Redesigning a minibinder against a Parvibaculaceae oxidoreductase, one variant at a time

The target is an oxidoreductase from Parvibaculaceae, probably involved in sulfite reduction; the sequence shown may be only one domain of it.

Target sequence: MPLLKDGVAVSDDKWVRVDDDADLPEDCHALVSMTRWLKDRDTLLTRNKPIGVALESSDNPDEIMDDLDRFGLIAVDFPQFKDGRGFSYGRLIRHRGKFEGELRATGGVLVDQLHYLVRCGYDAVDGDARITEDAWADANSRFSVVYQPTGDGQKTALQKRQVNPADA

Starting minibinder, 80 residues: GSEEEAGFAGMTEEEIEENAELKTELAQLYLRREGVDVSAPEAAEKIRKVVEEMLRRINFPEKTHEKIMARANEIIEAQQ

Structure prediction before any mutation:
Amino acid sequence: MPLLKDGVAVSDDKWVRVDDDADLPEDCHALVSMTRWLKDRDTLLTRNKPIGVALESSDNPDEIMDDLDRFGLIAVDFPQFKDGRGFSYGRLIRHRGKFEGELRATGGVLVDQLHYLVRCGYDAVDGDARITEDAWADANSRFSVVYQPTGDGQKTALQKRQVNPADA
Amino acid sequence: GSEEEAGFAGMTEEEIEENAELKTELAQLYLRREGVDVSAPEAAEKIRKVVEEMLRRINFPEKTHEKIMARANEIIEAQQ
């Protein structure tokens, strides 16, 4: 049940998942299925509250690539460990689509997948109870030692030491 | 593919490489959880099969699938 955003537990998730056949509450950040988005897009765009889209593992994100700037949240379901599609979906959305909103992995996310999720561009995880702030930090130690001050290419001494020249 | 084809079509060589690396590492993670010694030479075929299953579920265009799989196979062979 814990939602983490950028490795920090979130106690008040404002997003409400709305079933396809349910009326959207007027006063919420609505998270709708991709199917509902595609069907009701024009109506959903008239809302004054943020909208988000939830993808099942069978939902190809190709159909929403032109709409990415409309979403505050894209949630991707990870139904089981071996599925693997969500990793590619997140990469596509974040890297090719340049999505800047919250990209959330949901469902059957396991602690040993955290490194790969972050690498794919996920900045939020709502998964197994063992996915804690400490687990996130451990899985992504590189993010615990953040390249800090500028974008000019100067690296910290630690980041230089983590380059492994023997692997060249 | 045309300019209207979105999503996975038209991946760059860099994207092909990244996908191949990611899928291979995920396949190894899965197999390790199943008790497989992924460093053993006989594990290569198991890793290849898991990678291919992952790619097939995504349903990449045929050319993209073939490129990612070819690169993944090179990575798997180099690790053995």
């Amino acid at each position: 049940m814990p939602l983490l955003k950028d490795g920090v537990a979130v106690s008040d998730d404002k997003w409400v998942r709305v079933d396809d056949d349910a009326d959207l509450p007027e006063d919420c950040h609505a998270l709708v299925s991709m199917t509902r988005w595609l069907k009701d897009r024009d109506t959903l765009l008239t809302r004054n509250k943020p909208i988000g889209v939830a993808l099942e593992s069978s939902d190809n994100p190709d159909e929403i690539m032109d709409d990415l700037d409309r979403f505050g949240l894209i949630a991707v379901d990870f139904p089981q460990f071996k599925d693997g599609r969500g990793f590619s979906y997140g990469r596509l959305i974040r890297h090719r689509g340049k999505f800047e909103g919250e990209l959330r992995a949901t469902g059957g996310v396991l602690v040993d997948q955290l490194h790969y999720l972050v690498r794919c561009g996920y900045d939020a995880v709502d998964g197994d109870a063992r996915i804690t702030e400490d687990a996130w930090a451990d899985a992504n130690s590189r993010f615990s030692v953040v390249y800090q001050p500028t974008g000019d290419g100067q690296k910290t001494a630690l980041q230089k030491r983590q380059v492994n020249p023997a692997d060249a | 593919g045309s300019e209207e084809e979105a999503g996975f079509a038209g991946m760059t060589e860099e994207e092909i490489e990244e996908n191949a690396e990611l899928k291979t590492e995920l396949a190894q993670l899965y197999l390790r959880r199943e008790g497989v010694d992924v460093s053993a030479p006989e594990a290569a075929e198991k890793i290849r099969k898991v990678v291919e299953e992952m790619l097939r579920r995504i349903n990449f265009p045929e050319k993209t699938h073939e490129k990612i799989m070819a690169r993944a196979n090179e990575i798997i062979e180099a690790q053995q």

Every structure and every effect described here is computed, not measured: a structure prediction model judges how good each interface looks, and no binding has been tested.

1. The first variant makes one replacement, Phe8Ser, in the binder's N-terminal loop. Its predicted effect is negative, so the starting design stays the parent. In the parent, Phe8 lies against the target's Ser88, Tyr89 and Leu92. Ser8 keeps no lasting contact with the target, the modelled pose shifts, and the backbone hydrogen bonds from the binder's Gly7 and Ala9 to the target's Arg96 disappear. A likely reason is that serine is too small and polar to replace a large aromatic ring on this surface.

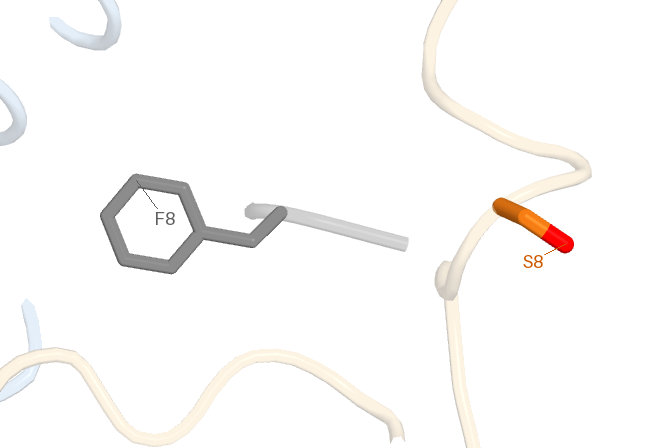
Close-up of Phe8Ser, with the old side chain in gray and the new one in orange; no target residue is close enough to be drawn in blue. Each close-up shows one of several predicted models, with close polar atoms joined by dashes; only those that persist from model to model count as bonds in the text.

2. The next variant carries Leu22Phe, in the binder's first helix. It underperforms the parent in silico and is not carried forward. Leu22 packs against the target's Tyr116 and Cys120. Phe22 still touches both and adds Phe87 and Arg119, while the binder's Arg57 gains a contact with the target's Lys82. The list of contacts grows, yet the prediction gets worse, so the contacts alone do not explain the result. Phenylalanine is bulkier than leucine, and the extra size may cost more than the added contacts return.

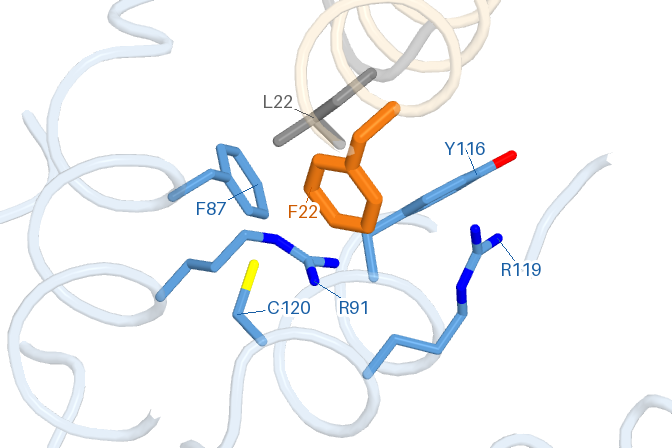
Close-up of Leu22Phe with the target's Phe87, Arg91, Tyr116, Arg119 and Cys120.

3. Arg57Lys is the only replacement in this variant, and it sits in the binder's second helix. Computed binding stays about level with the parent, which is kept. The Arg57 side chain hydrogen-bonds to the backbone of the target's Lys82 and packs against Asp83 and Arg85. Lys57 keeps only the contact with Arg85. The positive charge is retained, but the hydrogen bond is not, and its loss appears to cost little here.

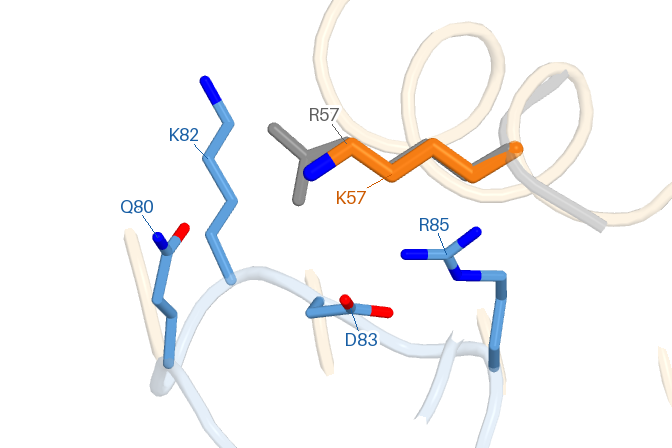
Close-up of Arg57Lys with the target's Gln80, Lys82, Asp83 and Arg85.

4. Two replacements come together in this variant, Leu26Phe and Tyr30Gln, both in the first helix. It is expected to be a much weaker binder than the parent, which remains in place. In the parent, Leu26 packs against the target's Phe87 and Tyr116, and Tyr30 against Phe81 and Lys82. With both changed, the model no longer places the binder with any confidence, so there are no new contacts to interpret. One replacement adds bulk and the other removes an aromatic ring, but this variant cannot show which does the damage.

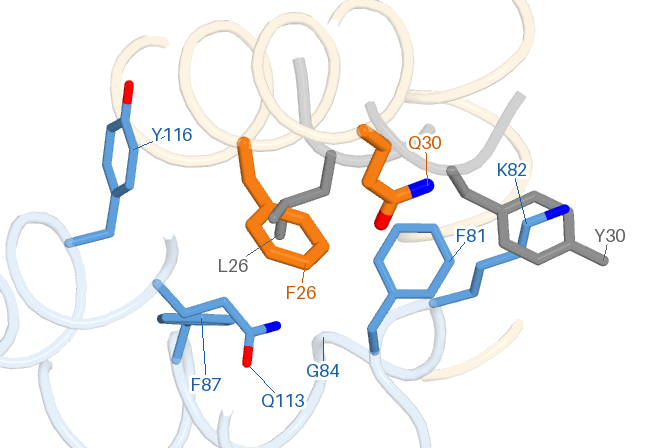
Close-up of Leu26Phe and Tyr30Gln with the target's Phe81, Lys82, Gly84, Phe87, Gln113 and Tyr116.

5. Position 57 in the second helix changes again, this time by Arg57Asp. The predicted effect is close to neutral, and the parent is unchanged. Asp57 still packs against the target's Arg85, but the side-chain hydrogen bond to the backbone of Lys82 is gone, as is a backbone hydrogen bond from the binder's Ala9 to Arg96. Even reversing the charge makes little difference, which suggests that this position is tolerant in the starting design. An attraction between Asp57 and Arg85 might offset some of the loss.

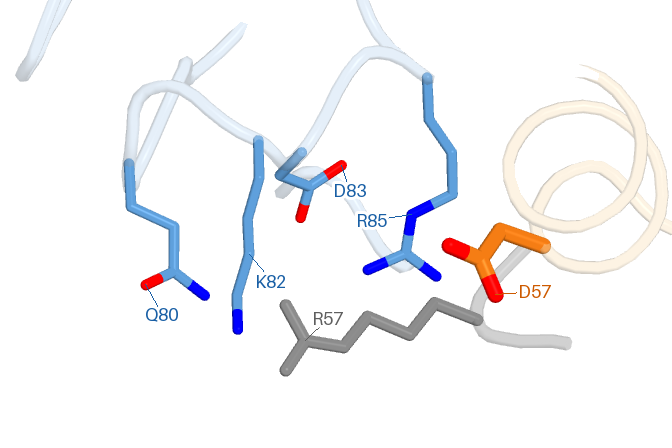
Close-up of Arg57Asp with the target's Gln80, Lys82, Asp83 and Arg85.

6. This variant pairs Lys23Glu, in the first helix, with Ile58Val, in the loop after the second helix. Together they outperform the parent in silico, and this design becomes the new parent. The direct contacts barely change: residue 23 still hydrogen-bonds to the target's Ser88, and residue 58 still packs against Arg85 and Ser88. Elsewhere, the binder's Glu15 now packs against Arg96 as well. Exchanging a positive charge for a negative one may suit a target face rich in arginine, but the two replacements are not separated, so neither can claim the gain.

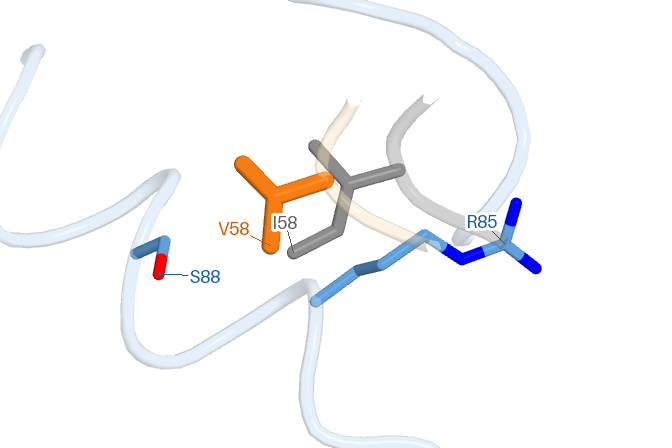
Close-up of Ile58Val, one of the two replacements, with the target's Arg85 and Ser88.

7. Asn19Thr and Leu26Asp, both in the first helix, make up the next variant. Computed binding goes down sharply, and the parent holds. Asn19 makes only slight contact with the target's Ser88 and Arg91, whereas Leu26 packs against Phe87 and Tyr116. The model finds no reliable placement for the altered binder. Putting a charged aspartate where a leucine meets two aromatic residues is a plausible cause, although the threonine changes at the same time and its share is unknown.

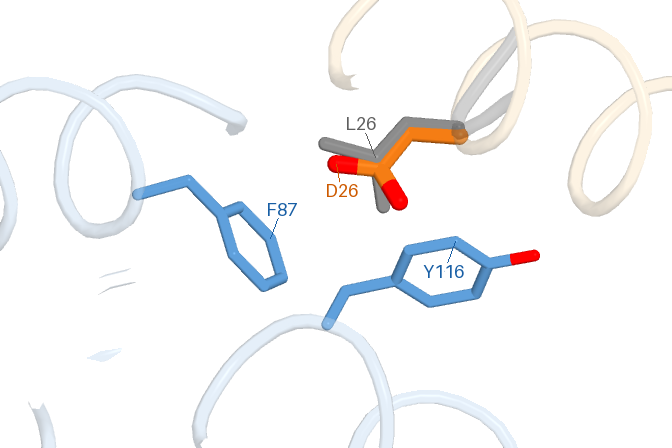
Close-up of Leu26Asp, laid onto the earlier design's pose, with the target's Phe87 and Tyr116.

8. Glu15Gln, near the start of the first helix, is tested alone. It is expected to hurt, so the parent is retained. Glu15 packs against the target's Arg96 and forms a salt bridge with it. Gln15 has no lasting contact, and the binder settles into a different pose. Glutamine is nearly the same size as glutamate but carries no charge, so the lost attraction to Arg96 is the likely reason.

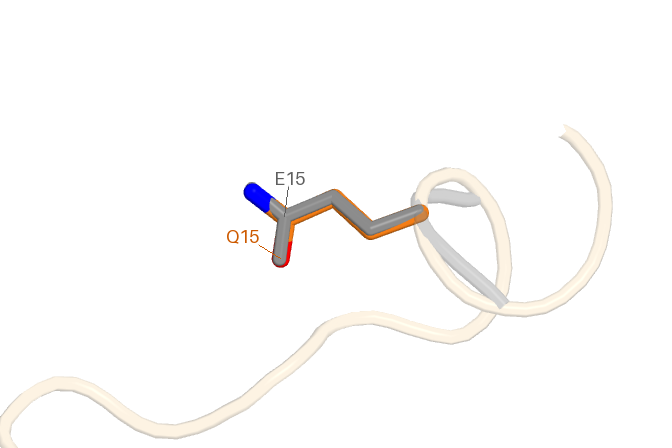
Close-up of Glu15Gln, with no target residue close enough to be drawn.

9. Leu29Ile is a small change on paper, in the middle of the first helix. The variant is nevertheless predicted to bind far less well, and it is set aside. Leu29 packs against three target residues, Phe81, Asp112 and Tyr116. Ile29 reaches only Tyr116, and the pose is different. The two side chains are equally greasy and contain the same number of atoms, so the difference probably lies in their shape.

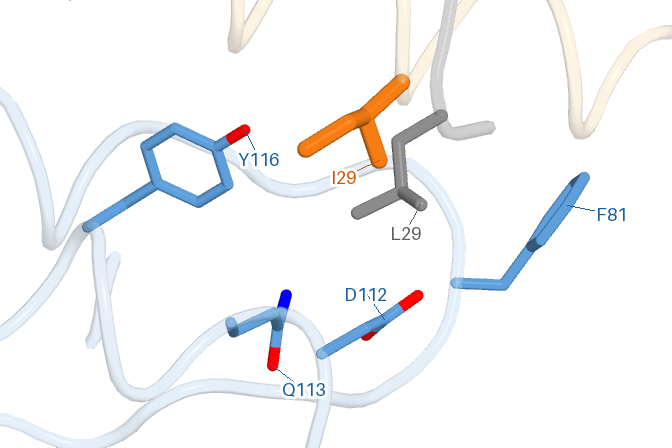
Close-up of Leu29Ile with the target's Phe81, Asp112, Gln113 and Tyr116.

10. Leu26Phe returns, now as the only replacement. The predicted effect is strongly negative, and the parent stays. Phe26 keeps its contact with the target's Phe87 and gains Phe81 and Gly84, but it loses Tyr116, and the binder's Glu15 no longer packs against Arg96. This variant shows that the phenylalanine is harmful by itself in the current parent. The larger ring probably does not fit the space that leucine fills.

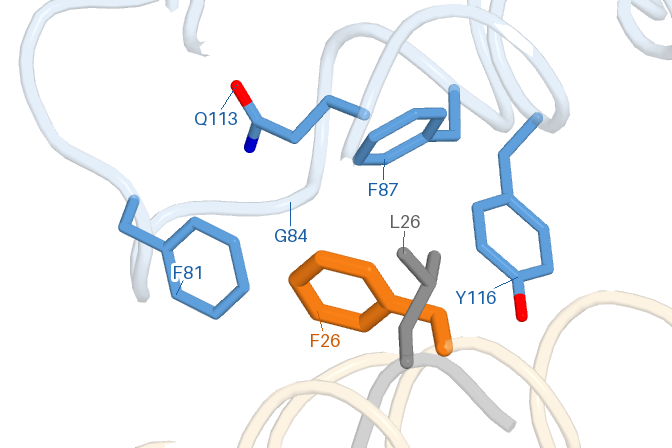
Close-up of Leu26Phe with the target's Phe81, Gly84, Phe87, Gln113 and Tyr116.

11. Further along the same helix, this variant makes the single replacement Tyr30Asp. It underperforms by a wide margin in silico, leaving the parent as it was. Tyr30 packs against the target's Phe81 and Lys82. Asp30 only grazes Lys82, loses Phe81, and the pose shifts. Aspartate's charge could in principle attract the lysine, but it seems unable to make up for the missing aromatic ring.

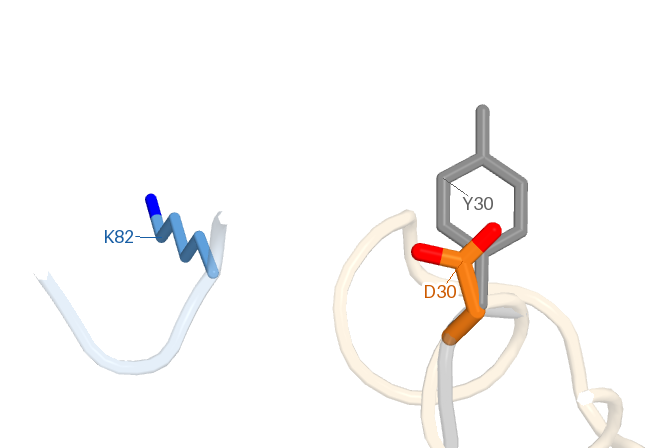
Close-up of Tyr30Asp with the target's Lys82.

12. Position 29 is revisited with Leu29Val. This variant is also expected to be a much weaker binder, and the parent is kept. Like isoleucine, Val29 holds on to the target's Tyr116 but loses Phe81 and Asp112. The shifted pose brings some new contacts, including salt bridges from the binder's Glu18 to Arg119 and from Glu23 to Arg91. It also loses backbone hydrogen bonds from Gly7 and Ala9 to Arg96, and Phe8 no longer packs against Ser88. Valine is smaller than leucine and probably fills the site poorly.

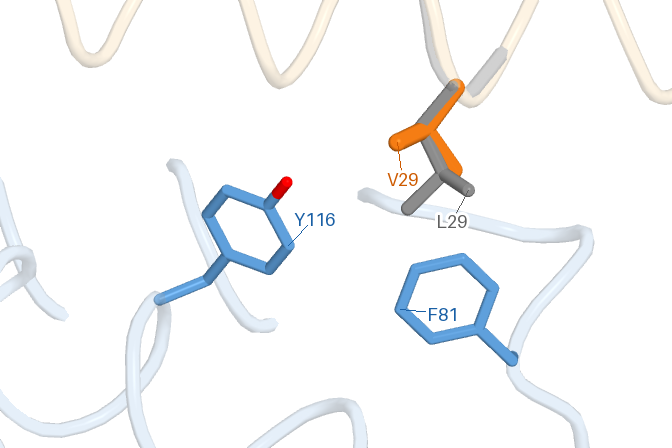
Close-up of Leu29Val with the target's Phe81 and Tyr116.

13. Arg57Gln and Val58Thr are neighboring replacements, at the end of the second helix and in the loop that follows. Computed binding goes down, and the parent remains. Gln57 still packs against the target's Arg85 but gives up the side-chain hydrogen bond to the backbone of Lys82. Thr58 has only light contact with Arg85, Ser88 and Tyr89, where Val58 packed firmly on the first two. Ala9 also loses its backbone hydrogen bond to Arg96. Threonine's added polarity may be unhelpful, but the pair cannot be untangled.

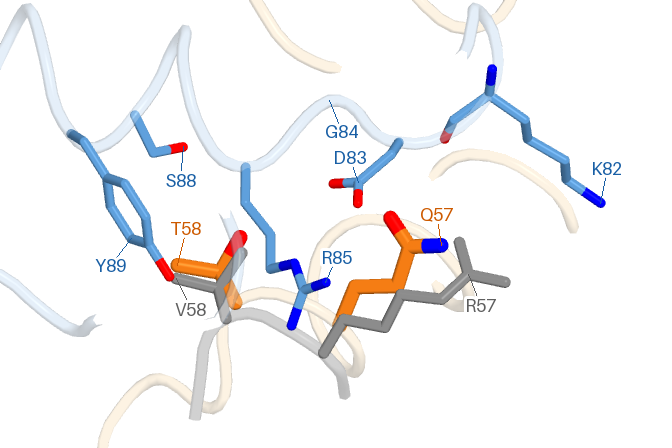
Close-up of Arg57Gln and Val58Thr with the target's Lys82, Asp83, Gly84, Arg85, Ser88 and Tyr89.

14. The first helix changes once more, through Asn19Glu. The predicted effect is positive, and this variant becomes the parent. Asn19 had only a light touch on the target's Ser88 and Arg91. Glu19 hydrogen-bonds to Ser88 and forms a salt bridge with Arg91. The binder's Glu15 also gains a backbone hydrogen bond to Arg91, while Ala9 loses the one to Arg96. The new negative charge facing an arginine is the likely source of the gain.

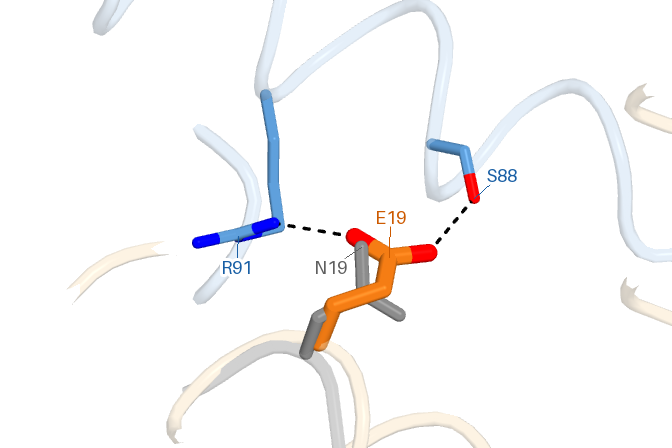
Close-up of Asn19Glu with the target's Ser88 and Arg91.

15. Glu18Gln, in the first helix, and Val58Asp, in the loop after the second, are made together. This variant is expected to hurt badly, so the parent is unchanged. Glu18 has a salt bridge with the target's Arg91; Gln18 replaces it with hydrogen bonds to the same residue, one of them from its backbone. Asp58 is left with only faint contact with Arg85 and Ser88. One replacement removes a charge and the other puts a charge where a greasy side chain was, and either could contribute.

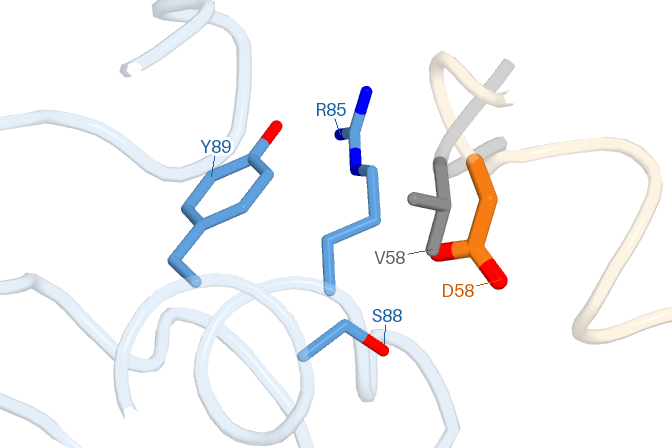
Close-up of Val58Asp, one of the two replacements, with the target's Arg85, Ser88 and Tyr89.

16. Asn59Pro falls in the loop after the second helix. It outperforms the parent in silico and is carried forward. Asn59 has no lasting contact with the target, whereas Pro59 packs against Asn60 and Tyr89. Elsewhere, the binder's Glu5 gains a backbone hydrogen bond to Arg96, and Phe8 now packs against Pro61. Proline is less polar than asparagine, which probably suits contact with the tyrosine.

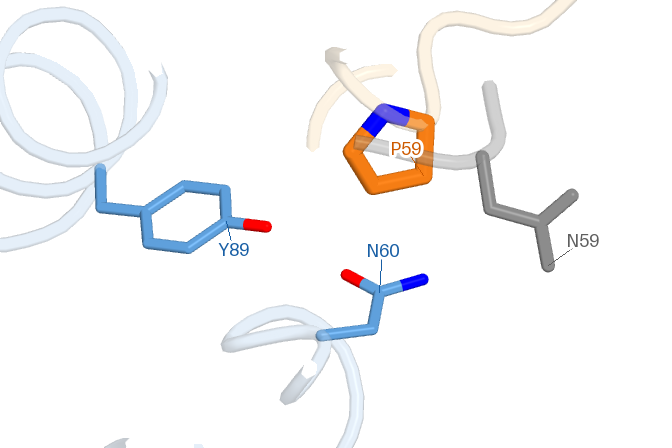
Close-up of Asn59Pro with the target's Asn60 and Tyr89.

That last variant is the best of the series, and it is predicted to be far better than the starting design. It combines Lys23Glu, Ile58Val, Asn19Glu and Asn59Pro.

Final minibinder: GSEEEAGFAGMTEEEIEEEAELETELAQLYLRREGVDVSAPEAAEKIRKVVEEMLRRVPFPEKTHEKIMARANEIIEAQQ

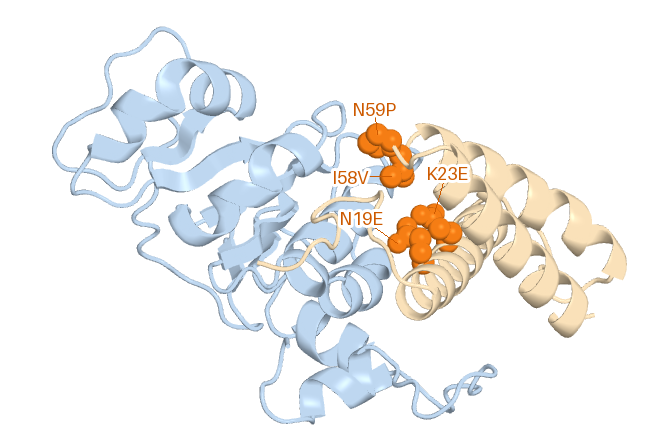
The whole final complex, with the target in pale blue, the binder in pale orange, and the side chains that differ from the start as orange spheres.

What this target wants from a binder, as far as the predictions show, is a first helix with a greasy, well-fitted side and an acidic side. Leucine is favored at 26 and 29, against the target's Phe81, Phe87 and Tyr116. Phenylalanine at 26 and isoleucine or valine at 29 each cause a large predicted loss on their own. Leucine also does better than phenylalanine at 22, even though phenylalanine makes more contacts, so a longer contact list is not a reliable goal. Position 30 favors tyrosine over aspartate, and position 8, in the N-terminal loop, favors phenylalanine over serine.

The acidic side faces the target's arginines. Glutamate is favored at 15, near Arg96, and at 19, near Arg91. Glutamate at 18 also pairs with Arg91, but its loss was modelled only alongside a second replacement, so its own value is less certain. The same caution applies to glutamate at 23.

The loop after the second helix seems to prefer modest, less polar side chains: proline helps at 59, and valine sits in the best design at 58. Threonine and aspartate at 58 appear only in variants that do worse, each with a partner. Position 57 looks forgiving, since lysine and aspartate are both about neutral there in the starting design.

The predictions therefore favor keeping the leucines and aromatic residues that already fit, placing acids opposite arginines, and avoiding polar or badly shaped substitutes in the greasy contacts.